Q: The target is a lactococcin 972 family bacteriocin from Streptomyces, possibly just one domain of it.

Target sequence: MGCGGDQDGRFDLYAAGLHGASGGNWCYGYNLTTDGKYCYSNYYHSTKDHHSTVKIAGGSNTGYAFAGQTSYANRTAGAAYTCETFYSLDE

Starting binder sequence: EEEEVEIEIEIEIHLEDGRTITIPITARARSSSSSGSKRKKKRRLRITLTGPLTKEKILEAVQRMEEEAESEEEVEALDEAIIQFLKAAEELMS

The predicted pose of the binder on its target:
Amino acid sequence: MGCGGDQDGRFDLYAAGLHGASGGNWCYGYNLTTDGKYCYSNYYHSTKDHHSTVKIAGGSNTGYAFAGQTSYANRTAGAAYTCETFYSLDE
Amino acid sequence: EEEEVEIEIEIEIHLEDGRTITIPITARARSSSSSGSKRKKKRRLRITLTGPLTKEKILEAVQRMEEEAESEEEVEALDEAIIQFLKAAEELMS
């Protein structure tokens, strides 16, 4: 339900976005700790199938979901890598 | 030709109680070439944080460090520098 934010009991830094996107809701960002950068892209659409993707440190991960469910994509890499997040409707 | 880049990072934190804390970090990146010559380049990055020390300001400093990288080798070296900074920042905020 919630998007992004601090994890319980840990010192971490985060950047997060949550907003309407193409008729659905897109929750994305990263958490940064001494373990590295956790990059995520989660997308919900009530009427269209969809997917979301993260790219970090030369690798990627994509999650797929049917309409009415949330797709989840995440990948952890080193702290200095850039977290790129995407979503798409499957039409 | 072999090239070594040294990035000297100095993070200076001016706390509200009047203390100034300086965190010096050195990141070193090395690349190789077929040449036998060695080259050494040195860059400096100075970051100043003022006012209440917050997670948002620490993240801004980290992002500034990320922007300094000009190669994959430098990204890997800065990863270690960022981890060192996060450990120091956690201690200051605890």
């Amino acid at each position: 339900m919630g998007c992004g934010g601090d994890q319980d009991g840990r010192f971490d830094l985060y950047a997060a976005g949550l907003h309407g996107a193409s008729g659905g809701n897109w929750c994305y960002g990263y958490n940064l700790t001494t373990d590295g950068k956790y990059c995520y892209s989660n997308y919900y659409h009530s009427t269209k199938d969809h997917h979301s993707t993260v790219k970090i440190a030369g690798g990627s991960n994509t999650g797929y979901a049917f309409a009415g469910q949330t797709s989840y994509a995440n990948r952890t890499a080193g702290a200095a890598y850039t977290c790129e997040t995407f979503y798409s409707l499957d039409e | 030709e072999e090239e070594e880049v040294e990035i000297e990072i100095e993070i200076e934190i001016h706390l509200e109680d009047g203390r100034t804390i300086t965190i010096p970090i050195t990141a070193r990146a090395r690349s190789s070439s077929s040449s036998g010559s060695k080259r050494k380049k040195k860059r400096r990055l100075r970051i100043t944080l003022t006012g209440p020390l917050t997670k948002e300001k620490i993240l801004e400093a980290v992002q500034r460090m990320e922007e300094e990288a000009e190669s994959e080798e430098e990204v890997e070296a800065l990863d270690e520098a960022i981890i060192q900074f996060l450990k120091a920042a956690e201690e200051l905020m605890s």

A: All structures and binding effects here are predictions from computer models of the interface, not measurements.

Q: Does the binder's Ile83His mutant enhance binding to the target?

A: No, it is predicted to reduce binding greatly. Ile83, on the binder's second helix, packs against target Thr34. With histidine, no reliable bound arrangement emerges, so a polar ring may suit this spot poorly. The starting design remains the reference.

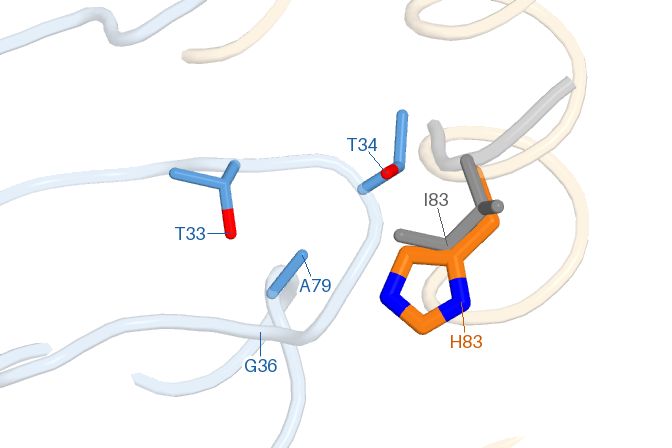
Ile83His near target Thr34 and Ala79, with the old side chain gray, the new one orange and target residues blue. Throughout, dashed lines are the polar contacts of just the one model drawn; only those that persist from model to model count as bonds in the text.

Q: Does Asp79Asn bind less well than the reference?

A: No, it is predicted to bind better, and becomes the reference. Asp79 lies against target Gly78 and hydrogen-bonds to the Ala79 backbone. Asparagine keeps both contacts, touches target Tyr81 and adds a hydrogen bond to the Ala80 backbone. A neutral amide can both donate and accept hydrogen bonds, which probably suits this loop.

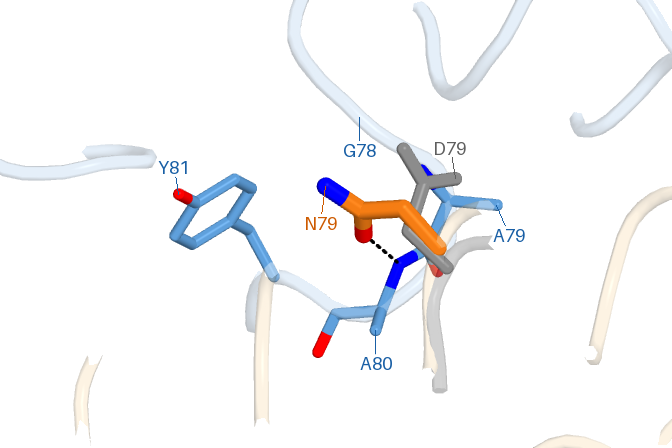
Asp79Asn beside target Gly78, Ala79, Ala80 and Tyr81.

Q: Do Val75Ile, Glu76Met and Ile83Val together favour or disfavour binding?

A: They do neither in the prediction, and are not kept. Ile75 sits against target Ala80 and Tyr81 as valine does, position 76 still only grazes Tyr81, and Val83 preserves the contact with target Thr34.

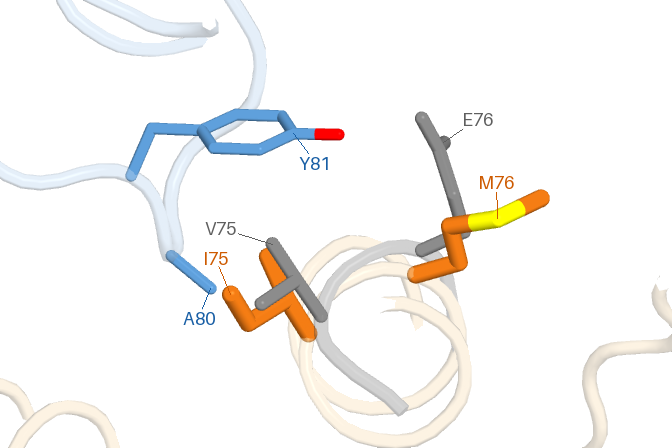
Val75Ile and Glu76Met near target Ala80 and Tyr81.

Q: Does combining Glu66Lys, Asn79Ala and Glu90Leu enhance binding?

A: No, predicted binding falls sharply, and the model cannot place the binder with confidence. In the reference, Glu66 forms a salt bridge with target Lys37, Asn79 bonds to the target backbone, and Glu90 rests on target Phe11. Lysine could repel Lys37 and alanine lacks the amide, but no single replacement can be blamed.

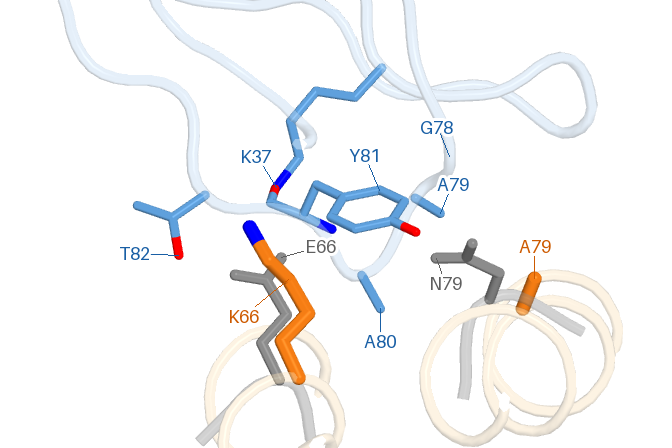
Asn79Ala and Glu66Lys laid onto the reference pose, near target Lys37, Ala79 and Ala80.

Q: Does Leu59Trp bind less well than the reference?

A: Yes, far less well in the prediction. Leu59, on the first helix, fits against target Leu13 and Tyr30. The mutant has no dependable docked position, perhaps because tryptophan is too bulky for that space.

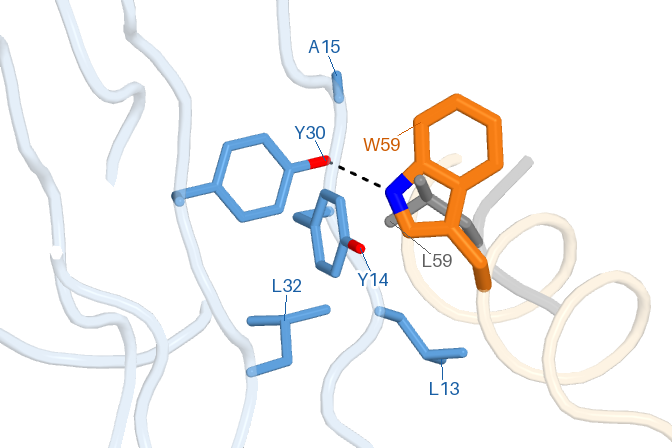
Leu59Trp among target Leu13, Tyr14, Ala15 and Tyr30.

Q: Does Gln63Phe favour or disfavour binding?

A: It disfavours predicted binding. Gln63 hydrogen-bonds to target Tyr30. Phenylalanine lies against the same residue but cannot make that bond, and the packing apparently does not compensate.

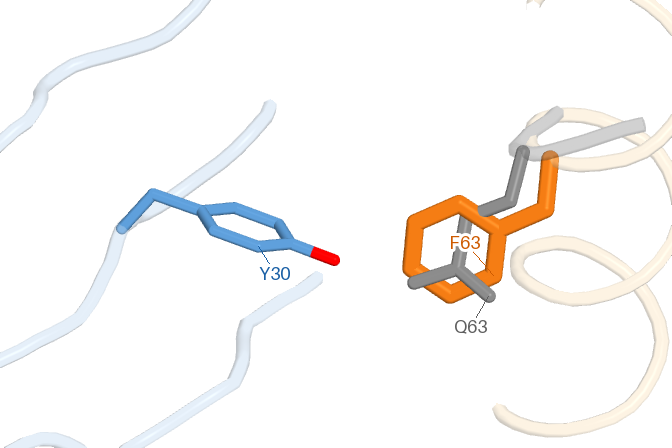
Gln63Phe beside target Tyr30.

Q: Does Val75Tyr enhance binding?

A: No, it is expected to reduce binding. Tyrosine still meets target Ala80 and Tyr81, and binder Leu78 now reaches Ala80. However, binder Glu72 loses its packing on Tyr81, and Lys55 its salt bridge with target Asp6. The large ring may shift how the binder sits.

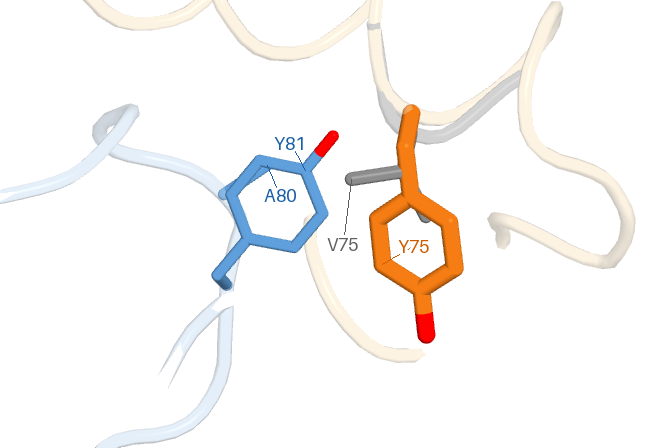
Val75Tyr against target Ala80 and Tyr81.

Q: Does Lys55Tyr bind less well than the reference?

A: Yes, the computed loss is large. Lys55 lies along target Phe11 and Leu13 while its charged tip pairs with Asp6. Tyrosine keeps the packing but cannot form the salt bridge, a likely cost. Binder Glu72 also comes away from target Tyr81.

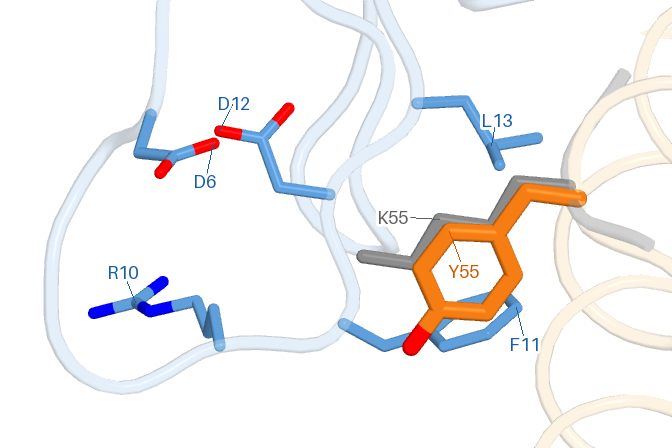
Lys55Tyr near target Asp6, Phe11, Asp12 and Leu13.

Q: Does Glu90Arg favour or disfavour binding?

A: It strongly disfavours predicted binding. Either side chain touches target Phe11, and binder Ile58 gains a contact there while Glu72 loses its contact with target Tyr81. These shifts hardly explain so large a drop; the reversed charge may be responsible.

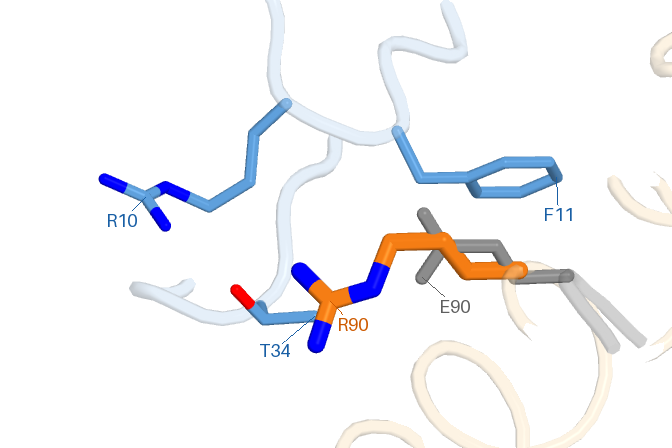
Glu90Arg near target Arg10, Phe11 and Thr34.

Q: Does the mutant with Lys55Arg, Val75Ile and Leu86Gln enhance binding?

A: No, it is predicted to reduce binding severely, with no credible bound structure. Arginine retains the charge that pairs with target Asp6, and Ile75 is tolerated in the earlier combination. Glutamine puts a polar group where Leu86 meets target Leu13, Leu32 and Thr33. That makes it a plausible culprit, though its effect is not isolated.

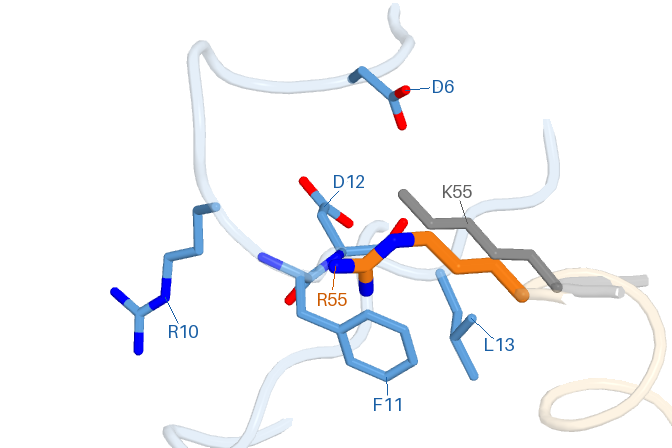
Lys55Arg laid onto the reference pose, near target Asp6, Phe11, Asp12 and Leu13.

Q: Does Val62Ala bind less well than the reference?

A: No, it is modelled to bind better, and becomes the reference, carrying Asn79 with it. Val62, on the first helix, presses against target Leu32, which alanine only brushes. Meanwhile binder Glu66 gains a hydrogen bond to target Thr82. The smaller side chain may let the helix settle more favourably.

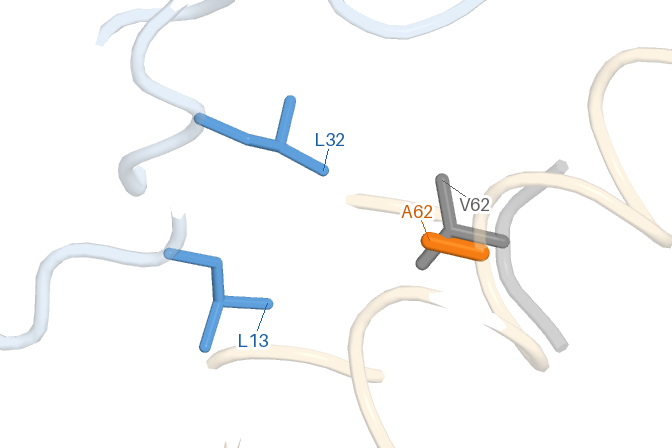
Val62Ala near target Leu13 and Leu32.

Q: Does Glu90Gln favour or disfavour binding?

A: It disfavours binding in the model. Glutamine stays on target Phe11, but binder Lys55 loses its salt bridge with target Asp6, Leu86 leaves target Leu13, and Ala89 leaves Phe11. Since the shape hardly changes, the missing negative charge probably matters.

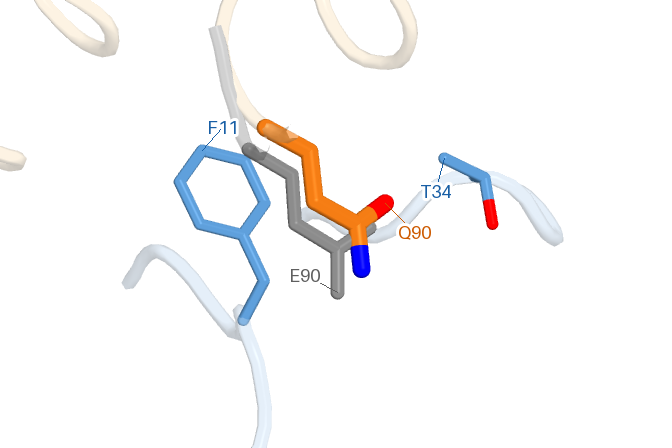
Glu90Gln near target Phe11 and Thr34.

Q: Does Lys87Arg enhance binding?

A: No, predicted binding is essentially unaltered, and lysine stays. Lys87 rests on target Thr34, whereas arginine scarcely reaches it, suggesting that this contact contributes little.

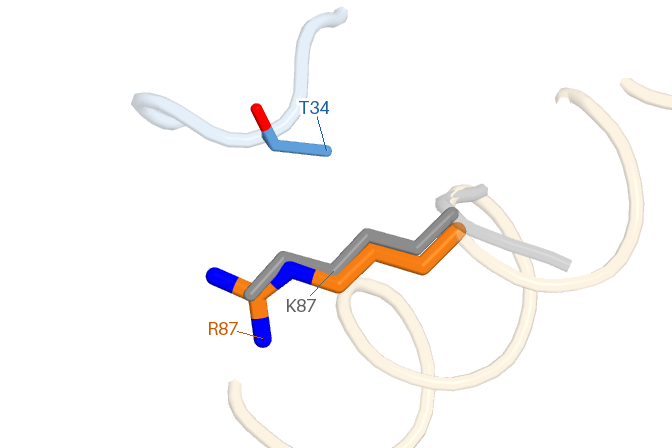
Lys87Arg beside target Thr34.

Q: Does Thr48Gln bind less well than the reference?

A: No, about as well by prediction, so the reference stands. Position 48 is on the binder's third strand, and neither side chain makes a lasting contact with the target.

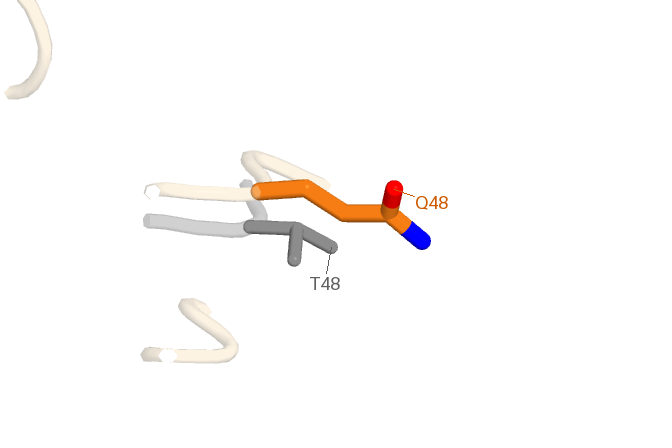
Thr48Gln, with no target residue close enough to be drawn.

Q: Does Glu90Met favour or disfavour binding?

A: It disfavours computed binding. Methionine packs against target Phe11, as glutamate does, but binder Lys55 again loses its salt bridge with target Asp6. Arginine, glutamine and methionine all keep the Phe11 contact and all fare worse, which points to the negative charge, although no charged partner is evident.

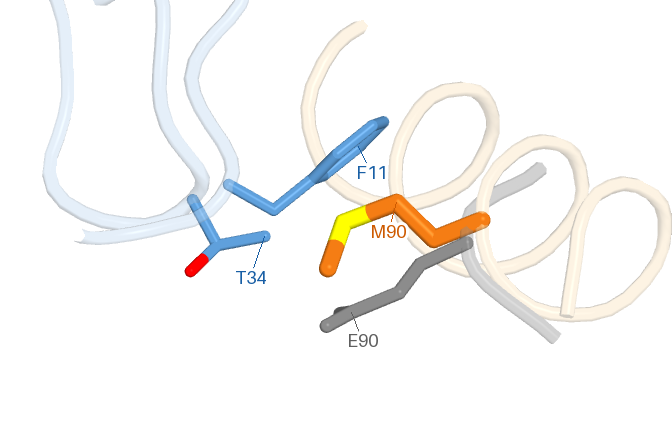
Glu90Met near target Phe11 and Thr34.

Q: Do Thr48Gln, Ile58Phe and Glu72Ala together enhance binding?

A: Yes, they enhance predicted binding, and all are kept. Gln48 stays clear of the target, Phe58 takes over isoleucine's packing on target Leu13, and Ala72 gives up a marginal contact with target Tyr81. Binder Lys55 switches its salt bridge from target Asp6 to Asp12 and also hydrogen-bonds to the Asp12 backbone. Thr48Gln makes little difference alone, so the gain probably involves the other replacements, whose effects cannot be separated.

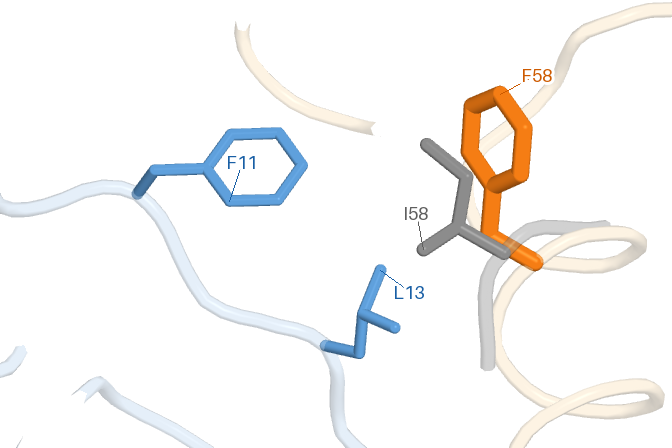
Ile58Phe near target Phe11 and Leu13.

Q: Which design is best overall?

A: This last mutant, carrying Thr48Gln, Ile58Phe, Val62Ala, Glu72Ala and Asp79Asn. It is predicted to bind far better than the starting design, with a confidently modelled interface.

Final binder sequence: EEEEVEIEIEIEIHLEDGRTITIPITARARSSSSSGSKRKKKRRLRIQLTGPLTKEKFLEAAQRMEEEAESAEEVEALNEAIIQFLKAAEELMS

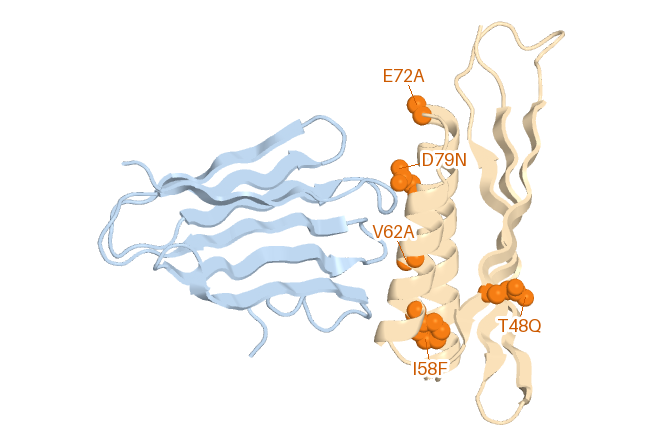
The whole final complex, with the target pale blue, the binder pale orange and side chains that differ from the start as orange spheres.

Q: What does this target want from a binder?

A: The predictions favour two helices that cover the target's Phe11, Leu13 and Leu32 with nonpolar side chains: binder Phe58, Leu59, Leu86, Ala89 and Met93, with a small alanine at 62. Binder Val75 and Ile82 meet the target loop around Ala80, and Ile83 meets target Thr34. Branched aliphatic residues appear to suit 75 and 83.

Around this packing, they favour specific polar groups. Binder Lys55 pairs with a target aspartate, Gln63 bonds to target Tyr30, Glu66 engages target Lys37 and Thr82, and Asn79 bonds to the backbone of target Ala79 and Ala80. Position 90 does best with glutamate.

They argue against aromatic replacements at binder positions 55, 59, 63 and 75, histidine at 83, and removing or reversing the charge at 90. Lysine at 66 and glutamine at 86 also look risky, though that evidence comes only from combined replacements.